The target was an mRNA interferase from Actinomycetota, a member of a family of enzymes that cleave messenger RNA. Its binding site was formed largely by loops, with contributions from strands and a helix near the C-terminus, and combined several arginines with hydrophobic and acidic side chains.

Target sequence: MIRRGDVVIADLSPVVGHERGGRRPVLVLSAAPYNTWPIGMVIIAPITSTDRGLRHHVAIGKEAGLRGSSFVMPEYVRAISQRRLADRPLGVATPQTLQEVQRWISDFTTDLS

Starting 70-residue minibinder: MTQEEFEKLLDKADKIIREDAGEIGVPPPGLRMIVIRGFAMSFGFNKEQTEVFRKRALKLFDELEEEQKQ

The predicted pose of the binder on its target:
């Protein structure tokens, strides 16, 4: 069962059948009600190992099953097919990491004056 | 920020956008403004700077999307 907070390898390549070029870890943001719908979708944010120096990128690492220092990219939140996910998660993000990612997504989608 | 600092950040954003498009694909039109807002908030762009960046970034997304169709 796919769970909110799971860190999972996903195939994010833009072209179906393009091996290797698009596989990277993602953070699952959607919860069981969404993840169990027959539509077969999951909402994720990608993770990069590259430190781009962006304040809105959220640090994540070995505590979530990653090999080293990495960064969640909340601005690239999207729905993808569950078929793109590897069978087993690498680990689970902390509640603190999830909260920070959701805060950025909220900030991006609201008109803050 | 100075105009020189702004232009350096524009170049940095361009580089990141190109790299991200290669790794995770060009964002669909509805997501592009979210990506743009992320940069603007992180770099501290004011309203005018954000508008300059928005036009530049949207053009770059269009170019990258067209390249993917080939």
């Amino acid at each position: 069962m796919i769970r909110r907070g799971d860190v999972v390898i996903a195939d994010l390549s833009p072209v179906v059948g393009h091996e290797r070029g698009g596989r990277r870890p993602v953070l699952v943001l959607s919860a069981a009600p969404y993840n169990t719908w027959p539509i077969g979708m999951v909402i994720i944010a990608p993770i990069t190992s590259t430190d781009r120096g962006l304040r809105h990128h959220v640090a994540i690492g070995k505590e979530a099953g990653l090999r080293g220092s990495s960064f969640v990219m909340p601005e690239y939140v999207r729905a993808i097919s569950q078929r793109r996910l590897a069978d087993r998660p690498l680990g689970v993000a902390t509640p603190q990491t999830l909260q920070e990612v959701q805060r950025w997504i909220s900030d991006f989608t609201t008109d803050l004056s | 920020m100075t105009q020189e600092e702004f232009e350096k950040l524009l170049d940095k954003a361009d580089k990141i956008i190109r790299e991200d498009a290669g790794e995770i694909g060009v964002p669909p039109p509805g997501l592009r403004m979210i990506v743009i807002r992320g940069f603007a908030m992180s770099f501290g762009f004011n309203k005018e700077q954000t508008e300059v960046f928005r036009k530049r970034a949207l053009k770059l997304f269009d170019e990258l999307e067209e390249e993917q169709k080939q």

The binder met this site with two helices. The first presented Glu19, Asp20 and Glu23 to target Arg52, with Glu23 also reaching target Arg24, and set Ile24 against a patch including target Leu12, Pro46 and Tyr76. The second lay across target Leu54, His56, Glu75 and Phe108. All structures and binding effects described here were computed, and none was measured experimentally. Each variant was made from, and compared with, the best design up to that point, termed the parent.

## Variant 1: E19R

The E19R variant was predicted to bind less avidly than the parent. Glu19, in the binder's first helix, had formed a salt bridge with target Arg52. Arginine lay against target Thr50 and Arg52 but brought two positive charges together, and this exchange of attraction for repulsion probably outweighed the added packing. Glu19 was retained.

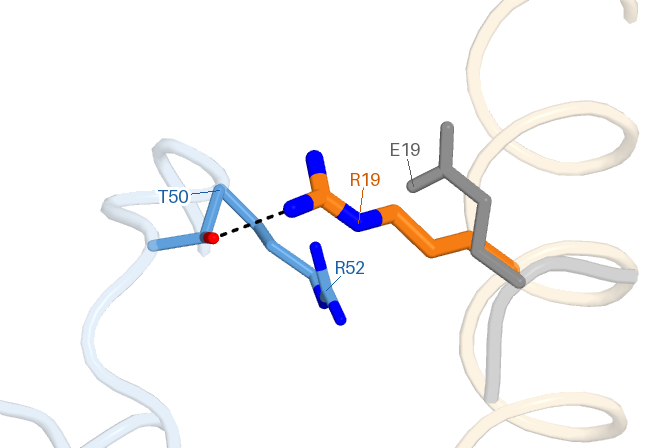
E19R beside target Thr50 and Arg52, with the old side chain in gray, the new one in orange and target residues in blue. Dashes in these pictures mark polar contacts in a single prediction; some don't hold up in repeat predictions, and the text doesn't count them.

## Variant 2: E23G

E23G brought essentially no change in predicted binding. Binder Glu23 had paired with target Arg24 and Arg52 and made a backbone hydrogen bond to Arg24, whereas glycine only grazed Arg24. These interactions apparently contributed little net benefit, as often happens when charged groups can be solvated instead. The parent was kept.

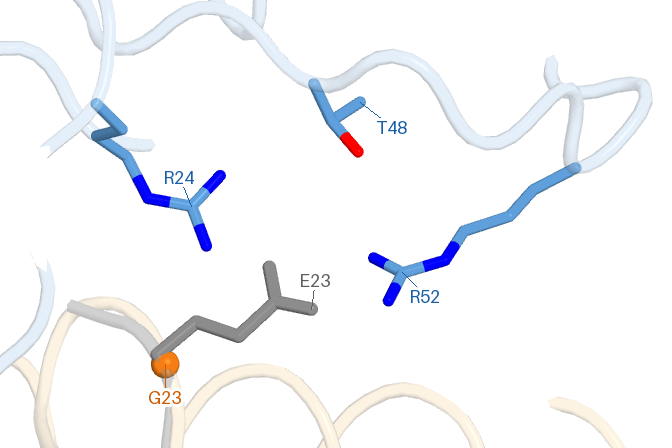
E23G with target Arg24, Thr48 and Arg52.

## Variant 3: E23R and S42D

With E23R and S42D in the binder, the complex was expected to be far less stable. No reliable arrangement emerged, so the new contacts were unknown. Arginine at position 23 may have repelled the target arginines, while aspartate may have disrupted the hydrogen bonds from binder Ser42 to target Arg55 and His56. The two effects could not be separated, and both substitutions were discarded.

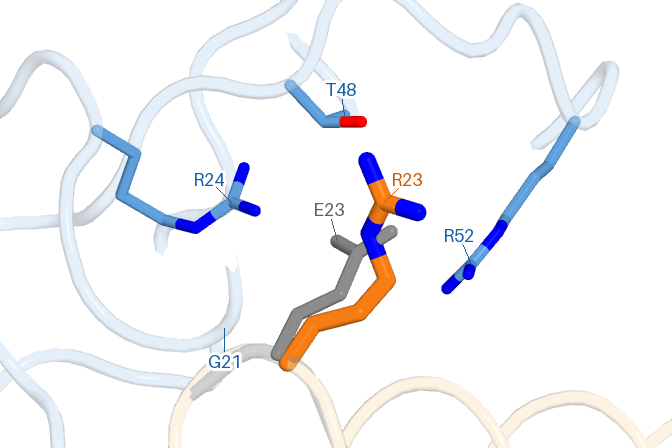
E23R with target Gly21, Arg24, Thr48 and Arg52.

## Variant 4: F39V

The computed effect of F39V on binding was a reduction. Phe39, in the binder's second helix, had rested on target Leu54. Valine lost that contact and only brushed target His56, and the hydrogen bond from binder Asp20 to target Tyr76 also disappeared. Valine was presumably too short to cover the leucine, and Phe39 remained.

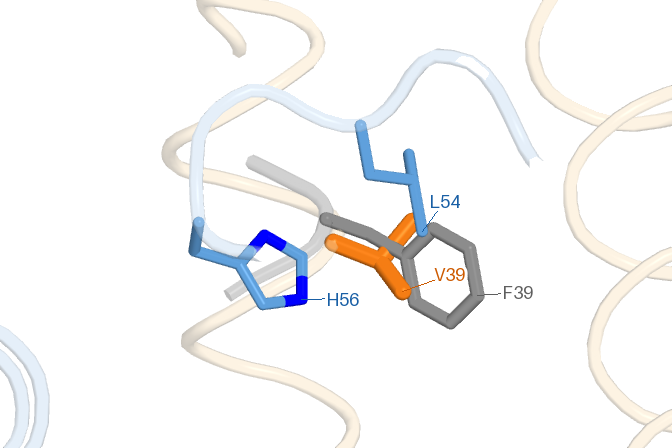
F39V with target Leu54 and His56.

## Variant 5: G38E

G38E was predicted to be a strongly affinity-reducing change. Gly38, in the binder's second helix, had approached target His56 closely enough for a backbone hydrogen bond. The variant could not be placed with confidence, but a long, acidic side chain plausibly fitted poorly in this confined space near target Glu75 and Asp107. It was not carried forward.

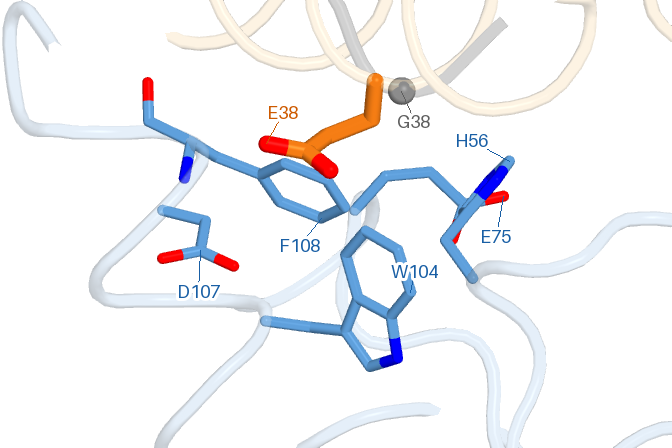
G38E laid onto the parent's pose, with target His56, Glu75, Trp104, Asp107 and Phe108.

## Variant 6: E23N and R37L

The variant carrying E23N and R37L was predicted to bind far less avidly, and was set aside. It yielded no dependable binding geometry. Asparagine removed the charge behind the salt bridges of binder Glu23, and leucine replaced the second-helix arginine that had lain against target Phe108. The earlier tolerance of E23G cast suspicion on R37L, although neither substitution was tested alone.

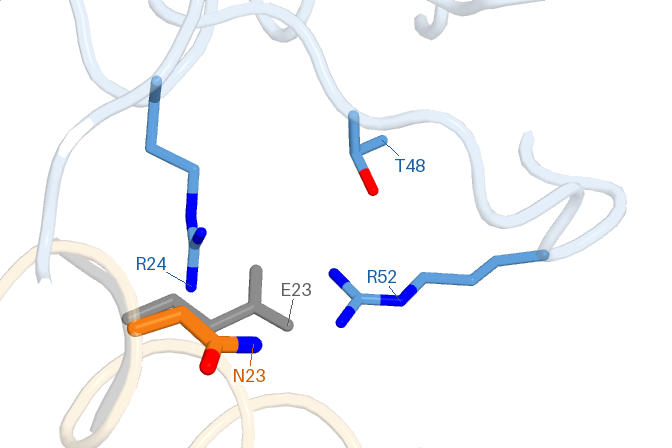
E23N with target Arg24, Thr48 and Arg52.

## Variant 7: A21L

A21L gave a large improvement on the parent in modelled binding. Ala21, in the binder's first helix, had made no persistent target contact, whereas leucine reached target Tyr76. Binder Asp20 meanwhile gave up its packing and hydrogen bond with Tyr76 and no longer sat near the like-charged target Glu75. The gain may have reflected both a better nonpolar partner for the aromatic ring and relief of repulsion. This variant became the parent.

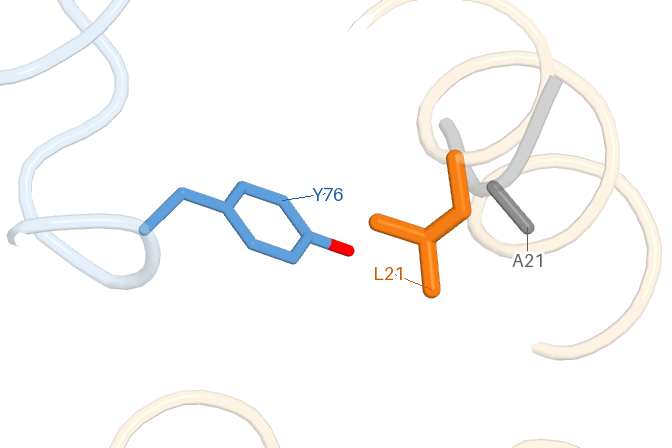
A21L with target Tyr76.

## Variant 8: E19Y

Once the binder acquired E19Y, the complex was predicted to be much less stable. Tyrosine preserved the packing of Glu19 against target Arg52 but could not preserve the salt bridge, and binder Asp20 returned to target Tyr76. Together with E19R, this suggested that position 19 contributed chiefly through negative charge. The substitution was rejected.

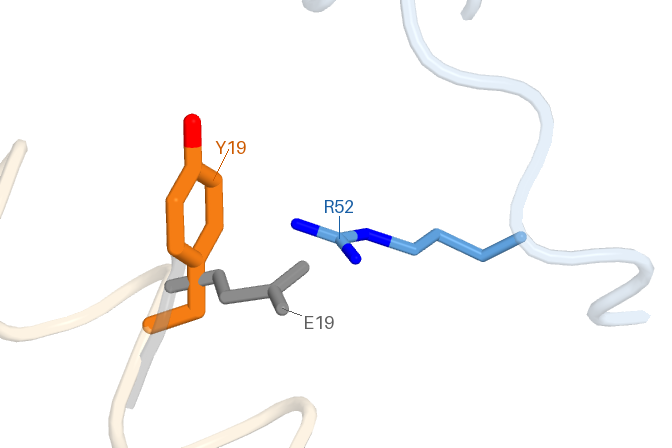
E19Y with target Arg52.

## Variant 9: E19D

The effect of E19D on predicted binding, judged against the parent, was about neutral. Aspartate, one methylene shorter than glutamate, lost the packing against target Arg52 but maintained the salt bridge. This complemented the tyrosine result and strengthened the inference that charge mattered more than contact area here. The parent kept Glu19.

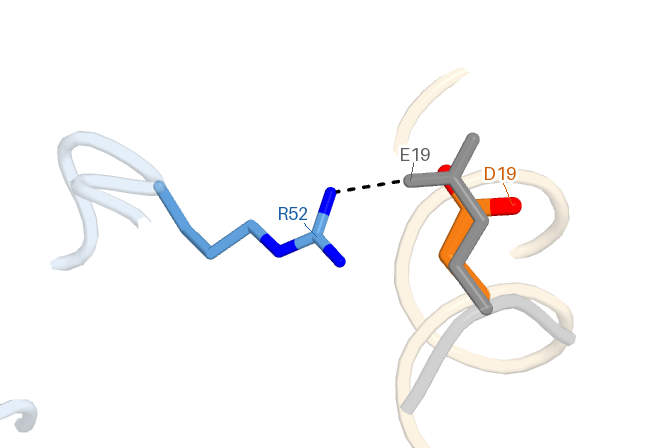
E19D with target Arg52.

## Variant 10: I17V and F39D

Together, I17V and F39D sharply reduced predicted affinity, and neither was kept. Position 17, in the first helix, remained in marginal contact with target Tyr76. Asp39 lost the packing on target Leu54 and sat near acidic target Glu75, as binder Asp20 now did too. Binder Ile24 lost its backbone hydrogen bond to target Arg78, although Asp20 gained contact with target Tyr76 and Glu23 a hydrogen bond to target Thr48. Given the F39V result, F39D seemed the likelier cause, but it was not isolated.

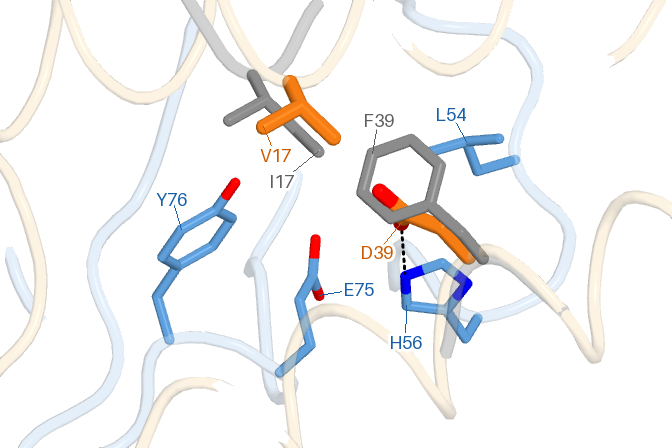
F39D and I17V with target Leu54, His56, Glu75 and Tyr76.

## Variant 11: S42Q

The S42Q variant was expected to bind far less avidly than the parent. Ser42, in the binder's second helix, had hydrogen-bonded to the backbone of target Arg55 and His56 and to the His56 side chain. No trustworthy complex was obtained with glutamine, which is also polar but was probably too long for such a close approach to the loop. Ser42 was retained.

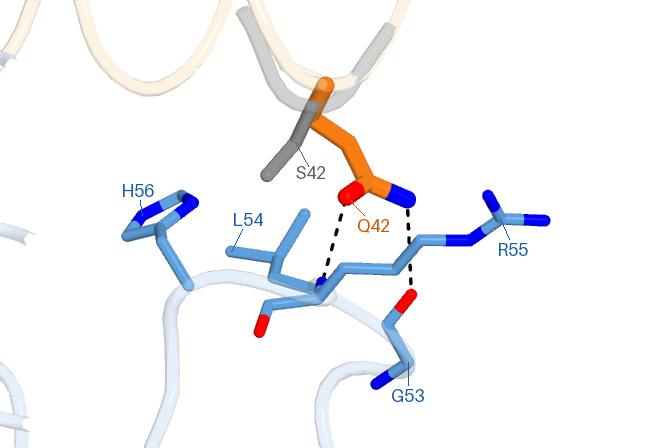
S42Q with target Gly53, Leu54, Arg55 and His56.

## Variant 12: R37N

R37N was a marked regression in computed binding. Binder Arg37 had lain against target Phe108 and hydrogen-bonded to the backbone of target Thr110. Asparagine replaced both interactions with a hydrogen bond to the Phe108 backbone. Arginine probably suited the position because its long side chain could cover the ring while extending a donor beyond it, and it was kept.

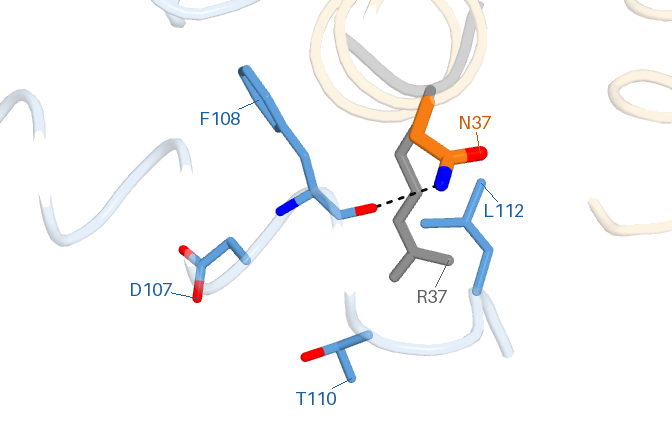
R37N with target Asp107, Phe108, Thr110 and Leu112.

## Variant 13: E23K

With E23K, the modelled complex was less stable. Lysine still lay against target Arg24, but a like-charge pairing replaced the salt bridge, and binder Ile16 lost contact with target Leu54. Since glycine had been tolerated in an earlier parent, introducing a positive charge appeared more costly than removing the negative one. Glu23 stayed.

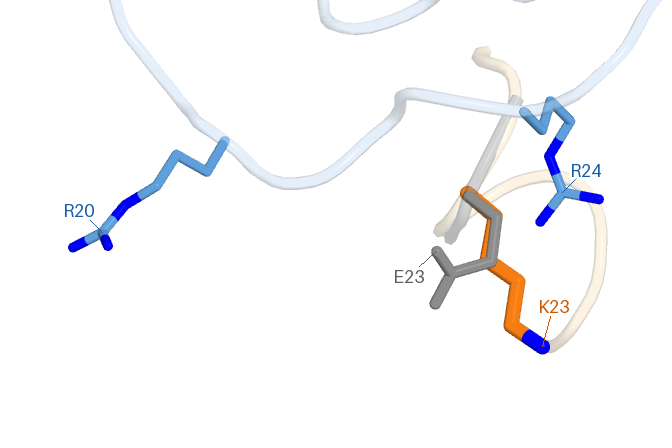
E23K with target Arg20 and Arg24.

## Variant 14: G38A

The predicted effect of G38A on binding was an improvement. In place of glycine's backbone hydrogen bond to target His56, alanine nestled among target His56, Glu75 and Phe108. Binder Ile34 gained contact with target Thr109, while Met41 lost contact with target Trp104 and Ser42 its bond to the target Arg55 backbone. A methyl group apparently filled a space unsuited to the larger, charged glutamate. G38A joined A21L in the parent.

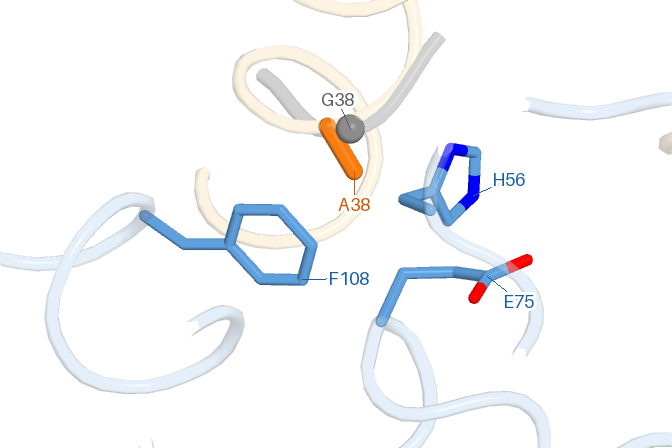
G38A with target His56, Glu75 and Phe108.

## Variant 15: K12R and V35P

K12R with V35P was computed to be an affinity-enhancing change, and both were carried forward. In the binder's first helix, Lys12 had lacked a stable target contact, whereas arginine hydrogen-bonded to the backbone of target Arg52. In the second, proline lay against target Glu75 and Tyr76 as valine had, and elsewhere binder Asp20 gained contact with target Met73. The new bond, a proline-induced adjustment of the helix, or both could have been responsible.

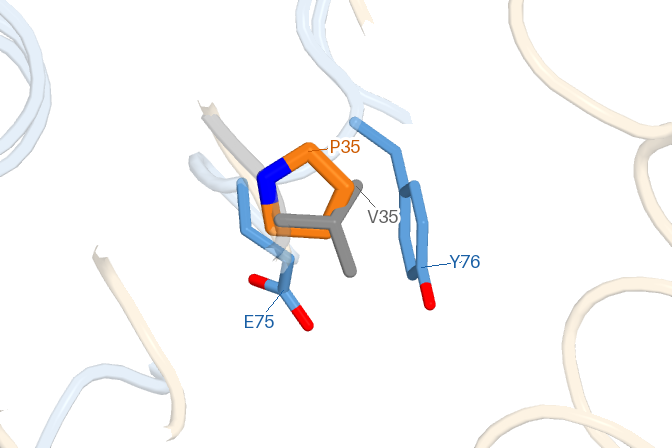
V35P with target Glu75 and Tyr76.

## Variant 16: L21V

The L21V variant was predicted to bind less avidly than the parent. Valine failed to hold leucine's contact with target Tyr76, and binder Asp20 again lay against that ring and near target Glu75. Binder Ile24 lost contact with target Met73 and Gly25 its backbone hydrogen bond to target Arg78, although Glu23 regained a salt bridge with target Arg52. Like alanine, valine seemed to lack the necessary reach, and Leu21 was retained.

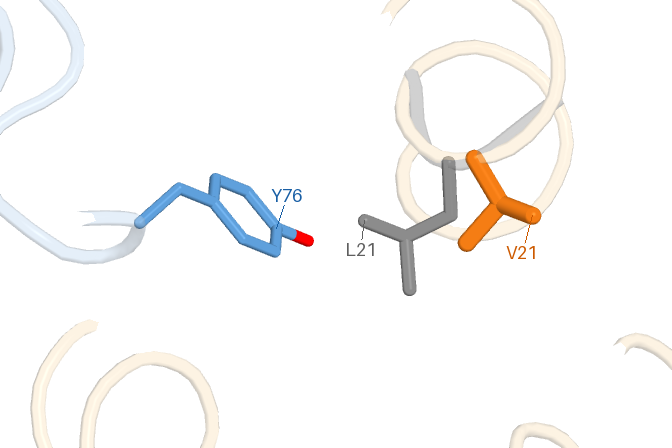
L21V with target Tyr76.

## The resulting design

The best design was variant 15, which carried K12R, A21L, V35P and G38A. It was predicted to bind far better than the starting design, and its interface was modelled with confidence.

Final sequence: MTQEEFEKLLDRADKIIREDLGEIGVPPPGLRMIPIRAFAMSFGFNKEQTEVFRKRALKLFDELEEEQKQ

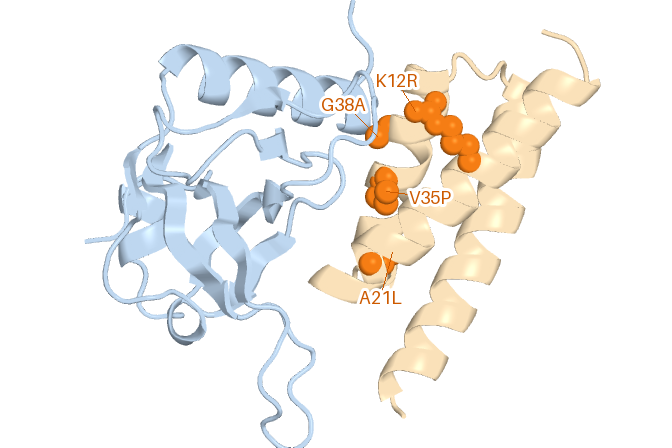
The whole final complex, with the target in pale blue, the binder in pale orange and the side chains that differ from the start as orange spheres.

On the binder's first helix, the predictions favored glutamate or aspartate at position 19 to pair with target Arg52, and leucine at position 21 to reach target Tyr76. Position 23 tolerated glycine despite the loss of its salt bridges. On the second helix, they favored arginine at position 37 against target Phe108, alanine in the small space at position 38, phenylalanine at position 39 on target Leu54, and a compact serine at position 42 bonded to target His56. Binder Arg12 and Pro35 were supported only as a pair, while Ile16, Asp20, Ile24, Ile34, Met41 and Phe43 contributed contacts but were never varied.

The predictions disfavored removing the acid at position 19, placing positive charge at 19 or 23, and shortening the side chains at 21, 37 or 39. They also argued against glutamate at 38, glutamine at 42 and, less certainly, aspartate at 39 near target Glu75. Overall, they favored a binder that offered an acid to target Arg52 and matched the neighboring hydrophobic surfaces with side chains of closely fitting size.